# Reading a Binder Interface on a GCN5 Acetyltransferase

## The target and its site

The target is the N-acetyltransferase GCN5 from Streptococcus pseudoporcinus, possibly one domain of it. Enzymes of this family move an acetyl group from acetyl-CoA onto another molecule.

Target sequence: MGHVTVFAEDADKTEGSFACMVVIRELDSSEVDRVAEIWLKMNKITHDYIDSSFWDKNLAEVRSQFLESEIYVAVDKQNICGFIGLTGEFVAGLFVETHYQSKGIGKQLLNTAKHYHTHLDLHVYSANQKAIKFYLSQGFEIDSVGVDASTNQKEYLLSW

The site combines two characters. Target residues Phe54, Trp55, Phe66, Phe90, Ala92 and Phe95 offer apolar and aromatic surface, while Glu61, Glu68, Asp148 and Glu155 supply negative charge. The binder is a 64-residue minibinder with three helices and loose ends.

Starting binder: MVKFSKFSEEEIAEVKELLVKYKEKIKNGDFDAKEFKKENPGLDRKLYILFFWFISQYYLFKKN

Structure prediction before any mutation:
């Protein structure tokens, strides 16, 4: 998955999905372990080029950082099934667990970020066409194109 | 929850330079957050947090 981990939500699918009766709300401090678990699992799967021990070794630090971050969670019958993390006006991450994908949850999480922000930015590598398609469908526009110095890969700055 | 102010282009560039500097340690599992903090004692907390978010984003697309 790409620069922003998005598990695509098709607008047509979201209109028909009554199984997406989730509540979107702010992360409670008691829920940090659950959100960190989603973060850990998704990154290990997505980033098979990074030694998996990196994620385990840094879990305690990430937990601490989540308590200092703007995070909204998607909750299905008391189960957190996804979250969006923001740093400033950047969408830092958008995670929806595999079994909950394509049910409009990503759109709902992003809409919550839009409610609290007048501008949102994110970087996405050009290779992540699935994420690009999603964000463009959500009213983001390509603001600029560049090459990320750390990876030498073409990236877009998408802005809402 | 804590909401940070907008990041400047200079702040983003600083974080990206740190990603380049630590790229191999991150990839190889040799990265240690306590050691990182000791090596970068003046790094603002909000930039440190952005650094960790960017790790999960920037290494997804490394192609052969």
């Amino acid at each position: 998955m790409g620069h922003v981990t998005v598990f695509a939500e098709d607008a047509d699918k979201t209109e028909g999905s009554f199984a997406c009766m989730v509540v979107i709300r702010e992360l409670d401090s008691s829920e940090v372990d659950r959100v960190a678990e989603i973060w850990l699992k998704m990154n290990k799967i997505t980033h098979d080029y990074i030694d998996s021990s990196f994620w385990d070794k840094n879990l305690a630090e990430v937990r601490s950082q989540f308590l200092e971050s703007e995070i909204y969670v998607a909750v299905d019958k008391q189960n957190i099934c996804g979250f969006i993390g923001l740093t400033g006006e950047f969408v830092a991450g958008l995670f929806v667990e595999t079994h909950y994908q394509s049910k409009g949850i990503g759109k709902q999480l992003l809409n919550t970020a839009k409610h609290y922000h007048t501008h949102l930015d994110l970087h996405v590598y050009s290779a992540n066409q699935k994420a690009i398609k999603f964000y463009l469908s959500q009213g983001f526009e390509i603001d600029s194109v560049g090459v990320d110095a750390s990876t030498n890969q073409k990236e877009y700055l998408l802005s809402w | 929850m804590v909401k940070f102010s907008k990041f400047s282009e200079e702040e983003i560039a600083e974080v990206k330079e740190l990603l380049v500097k630590y790229k191999e340690k991150i990839k190889n599992g040799d990265f240690d957050a306590k050691e990182f903090k000791k090596e970068n004692p003046g790094l603002d907390r909000k930039l440190y947090i952005l650094f960790f978010w960017f790790i999960s984003q920037y290494y997804l697309f490394k192609k052969n």

All structures and outcomes here are computed, not measured, so experiments could disagree. Every mutation is in the binder. Each step changes the incumbent, the best design so far, and a variant replaces it only if it is predicted to be better.

## The two ends of the binder

Problem: Tyr59, in the C-terminal tail, makes only slight contact with the target's His47 and Ile50. Tell me what tyrosine 59 to histidine does to predicted affinity for the target.

Solution: It leaves it about unchanged, so the incumbent stays. His59 grazes the target's Thr46, Tyr49, Tyr125, Asn128 and Gln153. One light set of contacts replaces another, which probably explains the small effect.

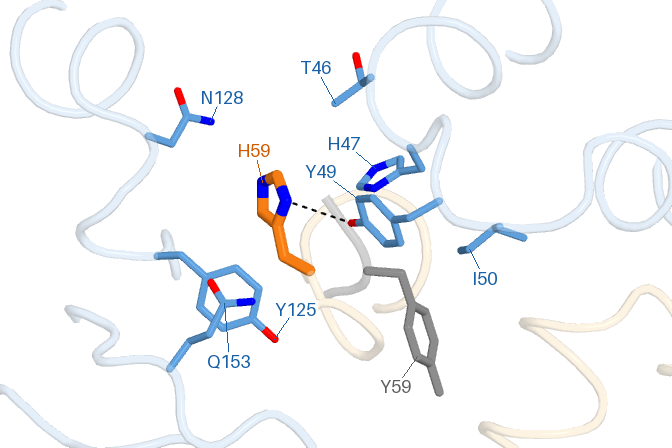
Tyrosine 59 to histidine, with the old side chain gray, the new one orange and target residues including His47, Ile50 and Tyr125 blue. In every panel, a dashed line is a polar contact in that particular model; the text counts only contacts that most of the models share.

Problem: Four mutations come together: methionine 1 to phenylalanine, lysine 6 to arginine, tyrosine 58 to leucine and lysine 62 to leucine. Met1 packs against the target's Glu26, Glu70 and Ile71, and Lys6 against its Glu89. Tyr58 hydrogen-bonds to the target's His123 and packs on Tyr125 and Asp148; Lys62 has only slight contact. In the computational model, does this set tighten or loosen the complex?

Solution: It loosens the modelled complex greatly, and the incumbent stays. The model settles on no reliable placement, so new contacts cannot be read. Leucine cannot make Tyr58's side-chain hydrogen bond, which may contribute, but the four effects are not separable.

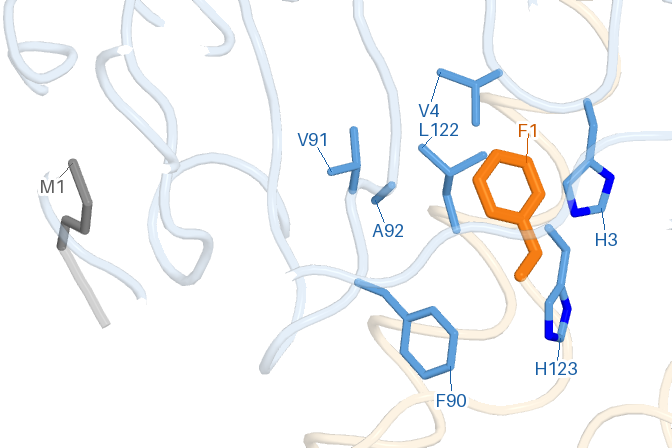
Methionine 1 to phenylalanine, laid onto the earlier design's pose, with target residues including His3, Phe90 and His123.

Problem: Phe7, in the N-terminal loop, packs against the target's Thr87, Gly88 and Phe90. Could you check whether phenylalanine 7 to proline gives the target a stronger partner than the incumbent?

Solution: Yes, a far stronger partner, by prediction, and it becomes the incumbent. Pro7 still packs on the target's Thr87 and Phe90. Nearby, Phe4 gains backbone hydrogen bonding with the target's Gly88, and Lys6 a salt bridge with its Asp121. Proline's small, rigid ring may suit this loop better than a bulky one.

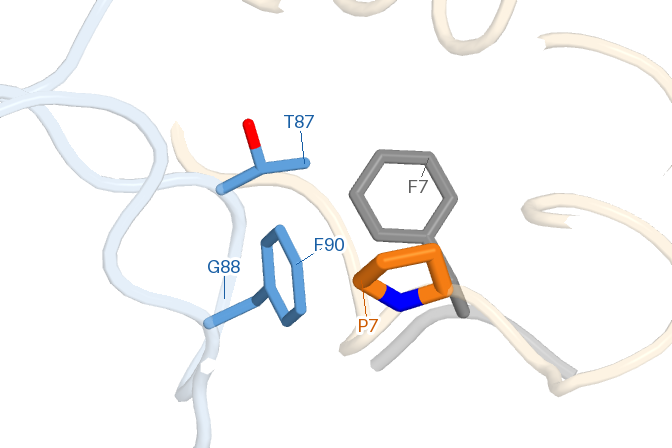
Phenylalanine 7 to proline, with the target's Thr87, Gly88 and Phe90.

## Helix 1, helix 3 and their neighbours

Problem: The next set is serine 5 to glycine, lysine 27 to tyrosine, tyrosine 48 to leucine and tyrosine 59 to histidine. Ser5 lightly contacts the target's Thr87 and Gly88. Lys27, in helix 1, shares a backbone hydrogen bond with the target's Asp51. Tyr48, in helix 3, hydrogen-bonds to the target's Glu61 and packs there and on Gln65; Tyr59 now packs on Tyr125. Explain whether this variant gains or loses affinity compared with the incumbent.

Solution: It gains predicted affinity and becomes the incumbent. Tyr27 keeps the backbone bond and adds packing on the target's Tyr49. His59 hydrogen-bonds to the backbone of the target's Met1, while Leu48 keeps only a backbone bond to Gln65. Binder Arg45 regains a salt bridge with the target's Glu61, perhaps because Tyr48 no longer occupies that acid. No single mutation can be credited.

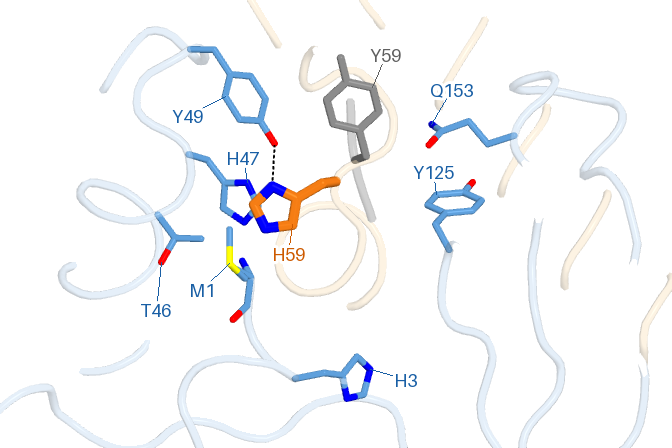
Tyrosine 59 to histidine, with target residues including Met1, His47 and Tyr125.

Problem: Ile49, in helix 3, packs on the target's Gln65. With isoleucine 49 to phenylalanine, does the binder become less sticky toward the target?

Solution: Yes, it is predicted to be less sticky, and the incumbent stays. Phe49 reaches more of the target, adding Ser69 and Thr87, yet Pro7 and Lys46 lose their packing on Thr87. The larger ring may crowd out its neighbours.

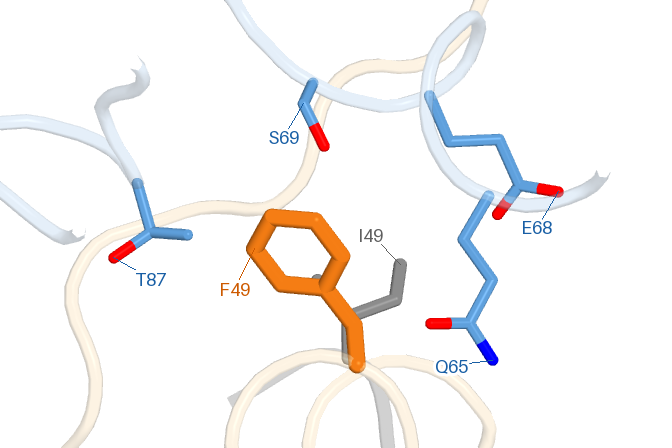
Isoleucine 49 to phenylalanine, with the target's Gln65, Glu68, Ser69 and Thr87.

Problem: Now phenylalanine 4 to tyrosine, alanine 33 to serine, leucine 48 to phenylalanine and phenylalanine 52 to glutamate are combined. Phe4 pairs by backbone with the target's Gly88, and Leu48 bonds by backbone to Gln65. Ala33, in helix 2, contacts the target's Asn58 and Glu61. Phe52, in helix 3, packs on Phe54, Asn58, Glu61, Val62 and Gln65. Tell me what the set does to predicted affinity for the target.

Solution: It lowers it greatly, so the incumbent stays. No dependable pose emerges to show new contacts. Glutamate 52 would put negative charge near the target's Glu61, a plausible but unisolated cause.

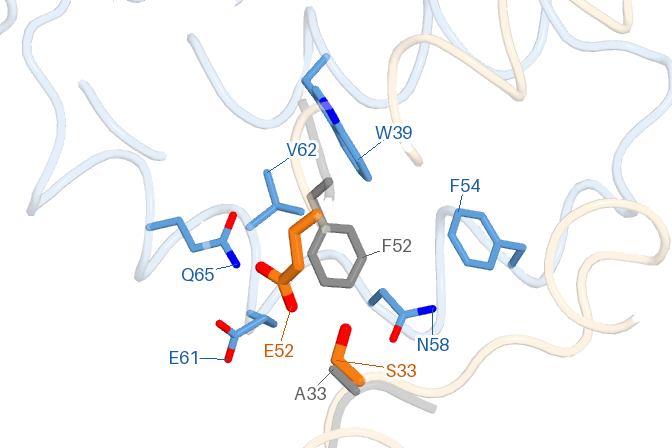
Phenylalanine 52 to glutamate and alanine 33 to serine, laid onto the earlier design's pose, with target residues including Phe54, Glu61 and Val62.

Problem: Another set joins valine 20 to threonine, leucine 48 to valine, leucine 50 to glycine and tyrosine 58 to glutamate. Val20 packs on the target's Ser150, Leu48 bonds by backbone to Gln65, and Leu50 packs on Thr87 and Phe90. Tyr58 hydrogen-bonds to the backbone of the target's His123 and packs on His123 and Tyr125. In the computational model, does the set tighten or loosen the complex?

Solution: It loosens the modelled complex greatly, and the incumbent stays. Again the model offers no trustworthy arrangement. Glycine 50 has no side chain to cover the target's Phe90, which may be part of the loss.

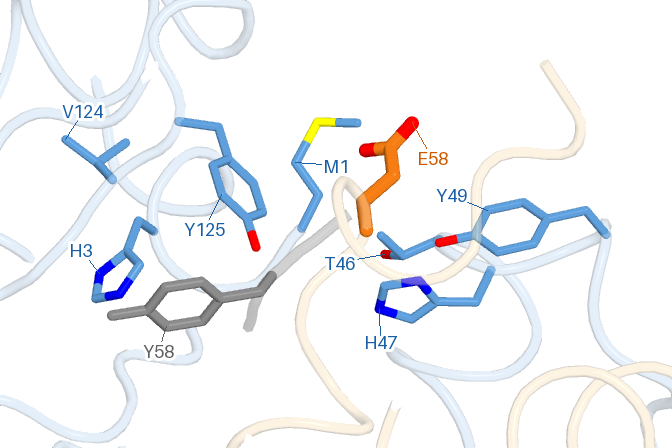
Tyrosine 58 to glutamate, laid onto the earlier design's pose, with target residues including His47, Val124 and Tyr125.

## The helix 2 approach and the C-terminal tail

Problem: Consider tyrosine 27 to lysine with tyrosine 58 to glycine. Tyr27 packs on the target's Tyr49 and bonds by backbone with Asp51; Tyr58 holds His123 and Tyr125 as before. Could you check whether this pair gives the target a stronger partner than the incumbent?

Solution: No, a roughly equivalent one, by prediction, so the incumbent stays. Lys27 keeps only the backbone bond, and Gly58 merely brushes the target's His47, Tyr49 and Tyr125. The contacts do not explain why losing this packing costs so little.

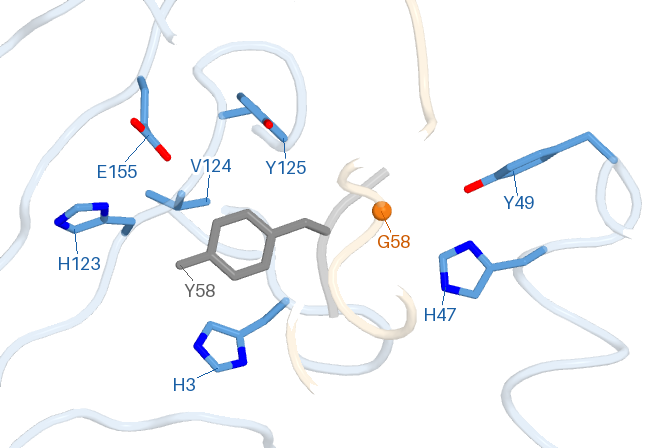
Tyrosine 58 to glycine, with target residues including His47, His123 and Tyr125.

Problem: Here aspartate 32 to threonine joins tyrosine 58 to glycine. Asp32, in the loop before helix 2, only lightly contacts the target's Asn58, while Tyr58 holds His123 and Tyr125. Explain whether the variant gains or loses affinity compared with the incumbent.

Solution: It gains predicted affinity and becomes the incumbent. Thr32 packs on the target's Lys57. Gly58 touches little, but His59 now packs on the target's His123 and Tyr125. The small glycine may leave room for His59, though the two mutations are not separated.

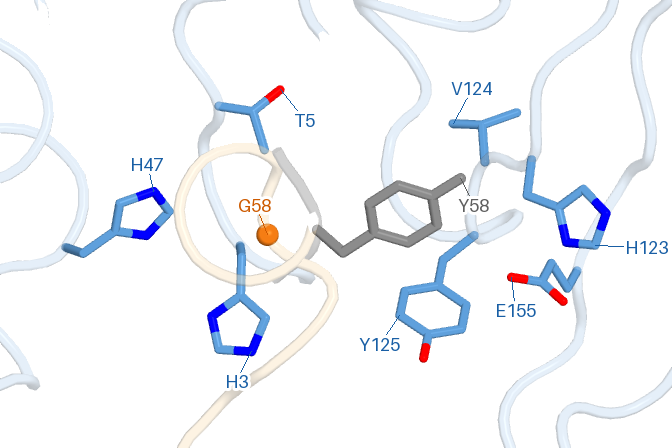
Tyrosine 58 to glycine, with target residues including His47, His123 and Tyr125.

Problem: Proline 7 to lysine comes with phenylalanine 61 to valine. Pro7 packs on the target's Thr87 and Phe90, and Phe61, in the tail, on Thr151 and Gln153. With this pair, does the binder become less sticky toward the target?

Solution: Yes, less sticky, the model predicts, and the incumbent stays. Lys7 finds no lasting contact, and Val61 keeps only Thr151. The backbone pairing of Phe4 with the target's Gly88 and the salt bridge from Lys6 to its Asp121 also disappear. A charged, flexible lysine probably suits Phe90 poorly, but valine 61 may share the blame.

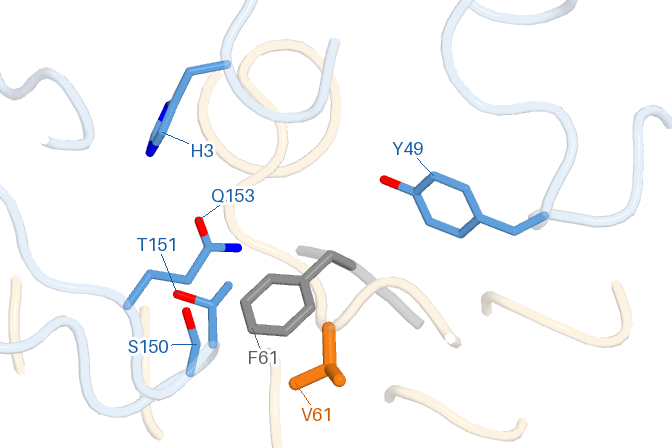
Phenylalanine 61 to valine, with target residues including Tyr49, Thr151 and Gln153.

## The acidic edge and the apolar strand

Problem: Lys16, in helix 1, forms salt bridges with the target's Asp148 and Glu155. Tell me what lysine 16 to arginine does to predicted affinity for the target.

Solution: It leaves it about unchanged, and the incumbent stays. Arg16 keeps both salt bridges and adds a hydrogen bond to the target's Tyr125. The positive charge is preserved, which likely matters most here.

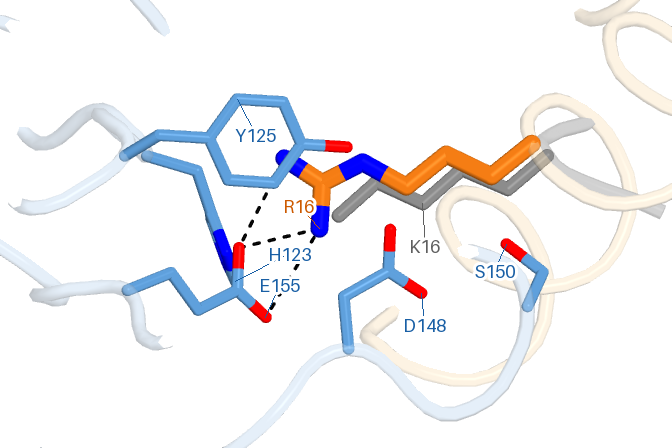
Lysine 16 to arginine, with target residues including Tyr125, Asp148 and Glu155.

Problem: Phe4, in the N-terminal loop, meets the target's Gly88 through backbone hydrogen bonding. In the computational model, does phenylalanine 4 to tyrosine tighten or loosen the complex?

Solution: Neither; the modelled complex is about unchanged, and the incumbent stays. Tyr4 adds a hydrogen bond to the target's Glu68. The backbone pairing survives in both versions, which may be why the side chain matters little.

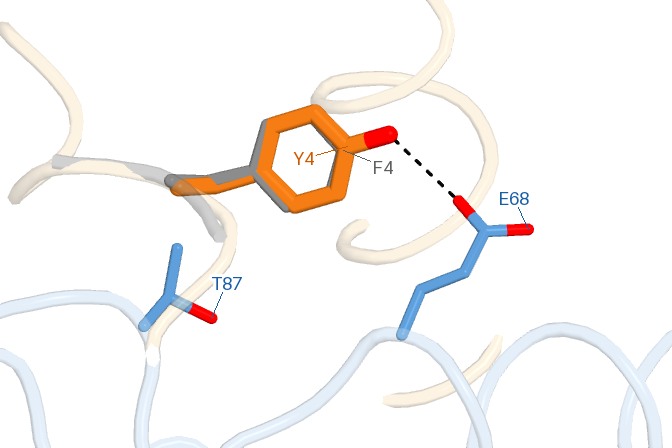
Phenylalanine 4 to tyrosine, with the target's Glu68 and Thr87.

Problem: Leu50, in helix 3, packs on the target's Phe90. Could you check whether leucine 50 to glutamate gives the target a stronger partner than the incumbent?

Solution: No, a far weaker one, by prediction, so the incumbent stays. The model no longer places the binder with confidence. With only one mutation made, the loss traces to this position: a negative charge is probably a poor match for apolar Phe90.

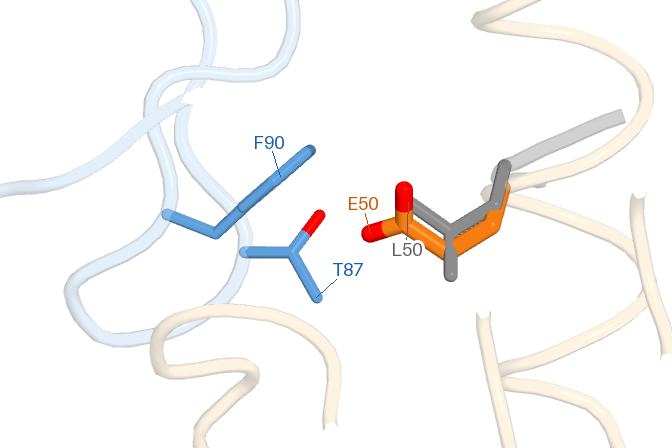
Leucine 50 to glutamate, laid onto the earlier design's pose, with the target's Thr87 and Phe90.

Problem: This set holds phenylalanine 4 to tyrosine, glutamate 9 to arginine, lysine 16 to isoleucine and glycine 58 to alanine. Phe4 keeps its backbone pairing with the target's Gly88. Glu9, in helix 1, hydrogen-bonds to the target's His123, Lys16 bridges Asp148 and Glu155, and Gly58 has slight contacts. Explain whether the variant gains or loses affinity compared with the incumbent.

Solution: It loses a great deal of predicted affinity, and the incumbent stays. No reliable pose shows what replaces the old contacts. Isoleucine 16 cannot answer the target's acids with positive charge, a likely contributor that this set does not isolate.

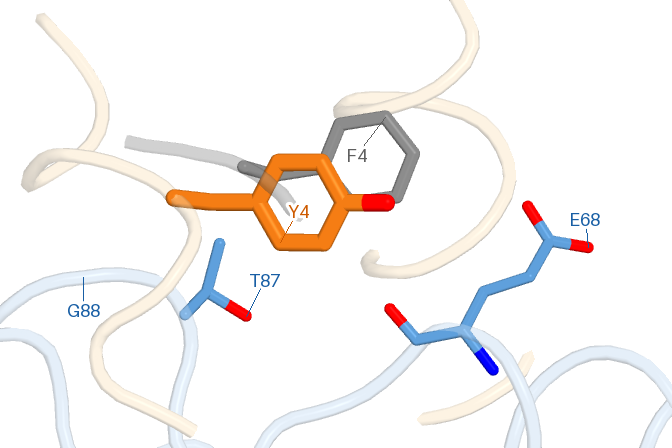
Phenylalanine 4 to tyrosine, laid onto the earlier design's pose, with the target's Glu68, Thr87 and Gly88.

## The helix 3 core and the end of the tail

Problem: Tryptophan 53 to histidine comes with serine 56 to leucine. Trp53 packs on the target's Phe66, Phe83, Gly85, Ala92, Gly93 and Phe95; Ser56 bonds by backbone to His47. With this pair, does the binder become less sticky toward the target?

Solution: Yes, far less sticky, by prediction, and the incumbent stays. His53 reaches only the target's Phe90 and Ala92, with a hydrogen bond to the backbone of Ala92. Leu56 keeps its backbone bond and packs on Trp39 and Trp55. The smaller, more polar histidine probably covers the apolar surface poorly, though leucine 56 is not cleared.

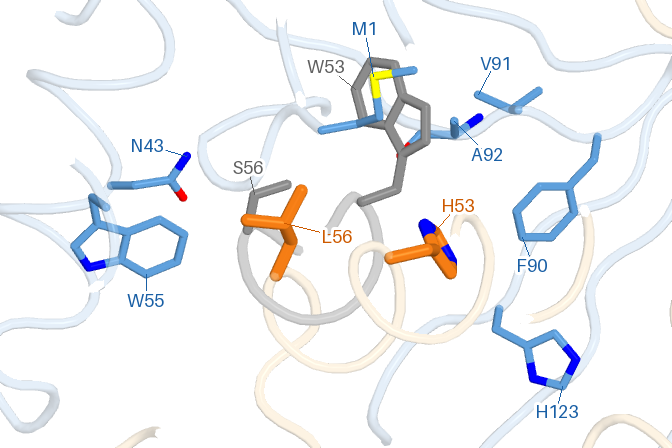
Tryptophan 53 to histidine and serine 56 to leucine, with target residues including Trp55, Phe90 and Ala92.

Problem: Phe61 packs on the target's Thr151 and Gln153. Tell me what phenylalanine 61 to proline does to predicted affinity for the target.

Solution: It raises it, and the variant becomes the incumbent. Pro61 keeps only Thr151, but His59 gains packing on the target's Val124 and a hydrogen bond to Glu155. Rigid proline may steady the tail, although contacts lost in helix 1 leave the explanation incomplete.

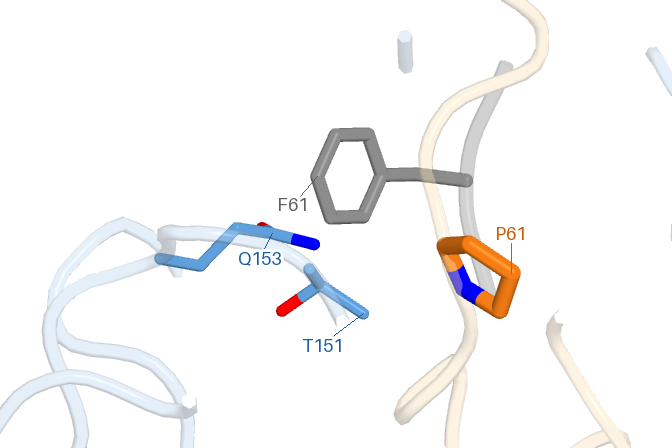
Phenylalanine 61 to proline, the old binder laid onto the new pose, with the target's Thr151 and Gln153.

Problem: Lys63, near the end of the tail, has no lasting contact with the target. In the computational model, does lysine 63 to leucine tighten or loosen the complex?

Solution: Neither; the modelled complex is about unchanged, and the incumbent stays. Leu63 finds no steady contact either, which fits the flat result.

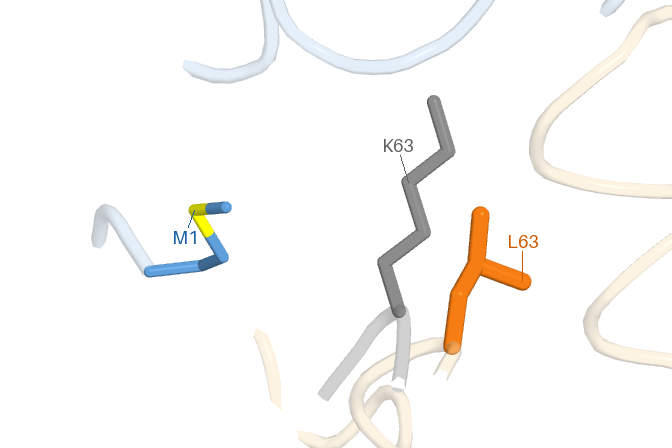
Lysine 63 to leucine, with the target's Met1.

Problem: Phenylalanine 31 to tryptophan, phenylalanine 52 to tyrosine, isoleucine 55 to glutamate and leucine 60 to alanine arrive together. Phe31 packs on the target's Phe54 and bonds by backbone to Asn58. Phe52 covers Phe54, Asn58, Val62 and Gln65; Ile55 covers Phe54 and Trp55; Leu60 bonds by backbone to Gln153. Could you check whether the set gives the target a stronger partner than the incumbent?

Solution: No, a far weaker one, the model predicts, so the incumbent stays. No firm pose remains to read. Glutamate 55 would set a charge against the target's aromatic Phe54 and Trp55, a probable but unisolated cause.

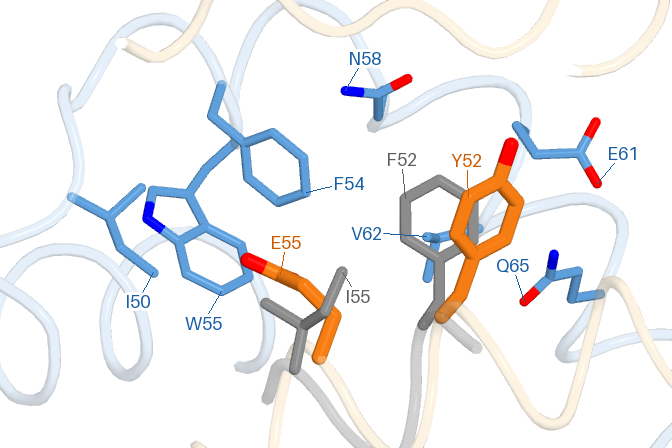
Phenylalanine 52 to tyrosine and isoleucine 55 to glutamate, laid onto the earlier design's pose, with target residues including Phe54, Trp55 and Val62.

The best design overall is therefore the variant with proline 61, predicted to be far better than the starting binder. It also carries Gly5, Pro7, Tyr27, Thr32, Leu48, Gly58 and His59.

Final binder: MVKFGKPSEEEIAEVKELLVKYKEKIYNGDFTAKEFKKENPGLDRKLLILFFWFISQGHLPKKN

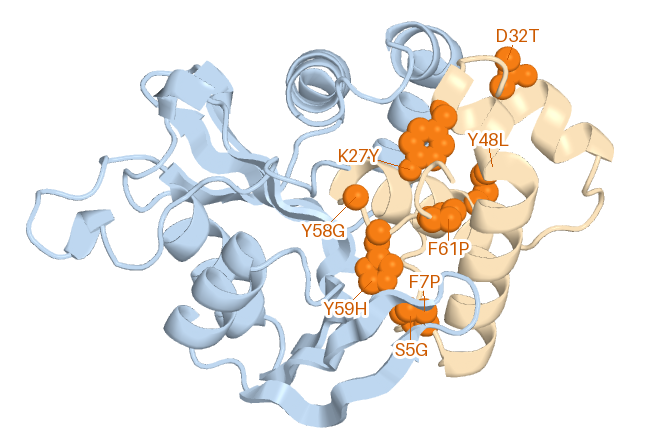
The whole final complex, with the target pale blue, the binder pale orange and the side chains that differ from the start shown as orange spheres.

## What this target wants from a binder

The predictions favor an apolar helix 3. Leu50 faces the target's Phe90, and glutamate there is the clearest single mutation to avoid. Trp53 covers the widest apolar patch, while Phe52 and Ile55 sit against Phe54 and its neighbours; replacing any of these three coincides with large predicted losses, but always in company. At position 49, isoleucine is favored over the larger phenylalanine.

Around this core, positive charge suits the target's acids. Lysine or arginine serves at position 16, facing Asp148 and Glu155, and Arg45 and Lys37 meet Glu61.

In the loops, compact and rigid residues do well. Proline is favored over phenylalanine at positions 7 and 61, and lysine 7 appears in a weaker pair. Glycine at 58 is tolerated and appears in one improved pair, with His59 beside it reaching the target's His123, Tyr125 and Glu155. Positions 4 and 63 look forgiving, at least for the single mutations tried.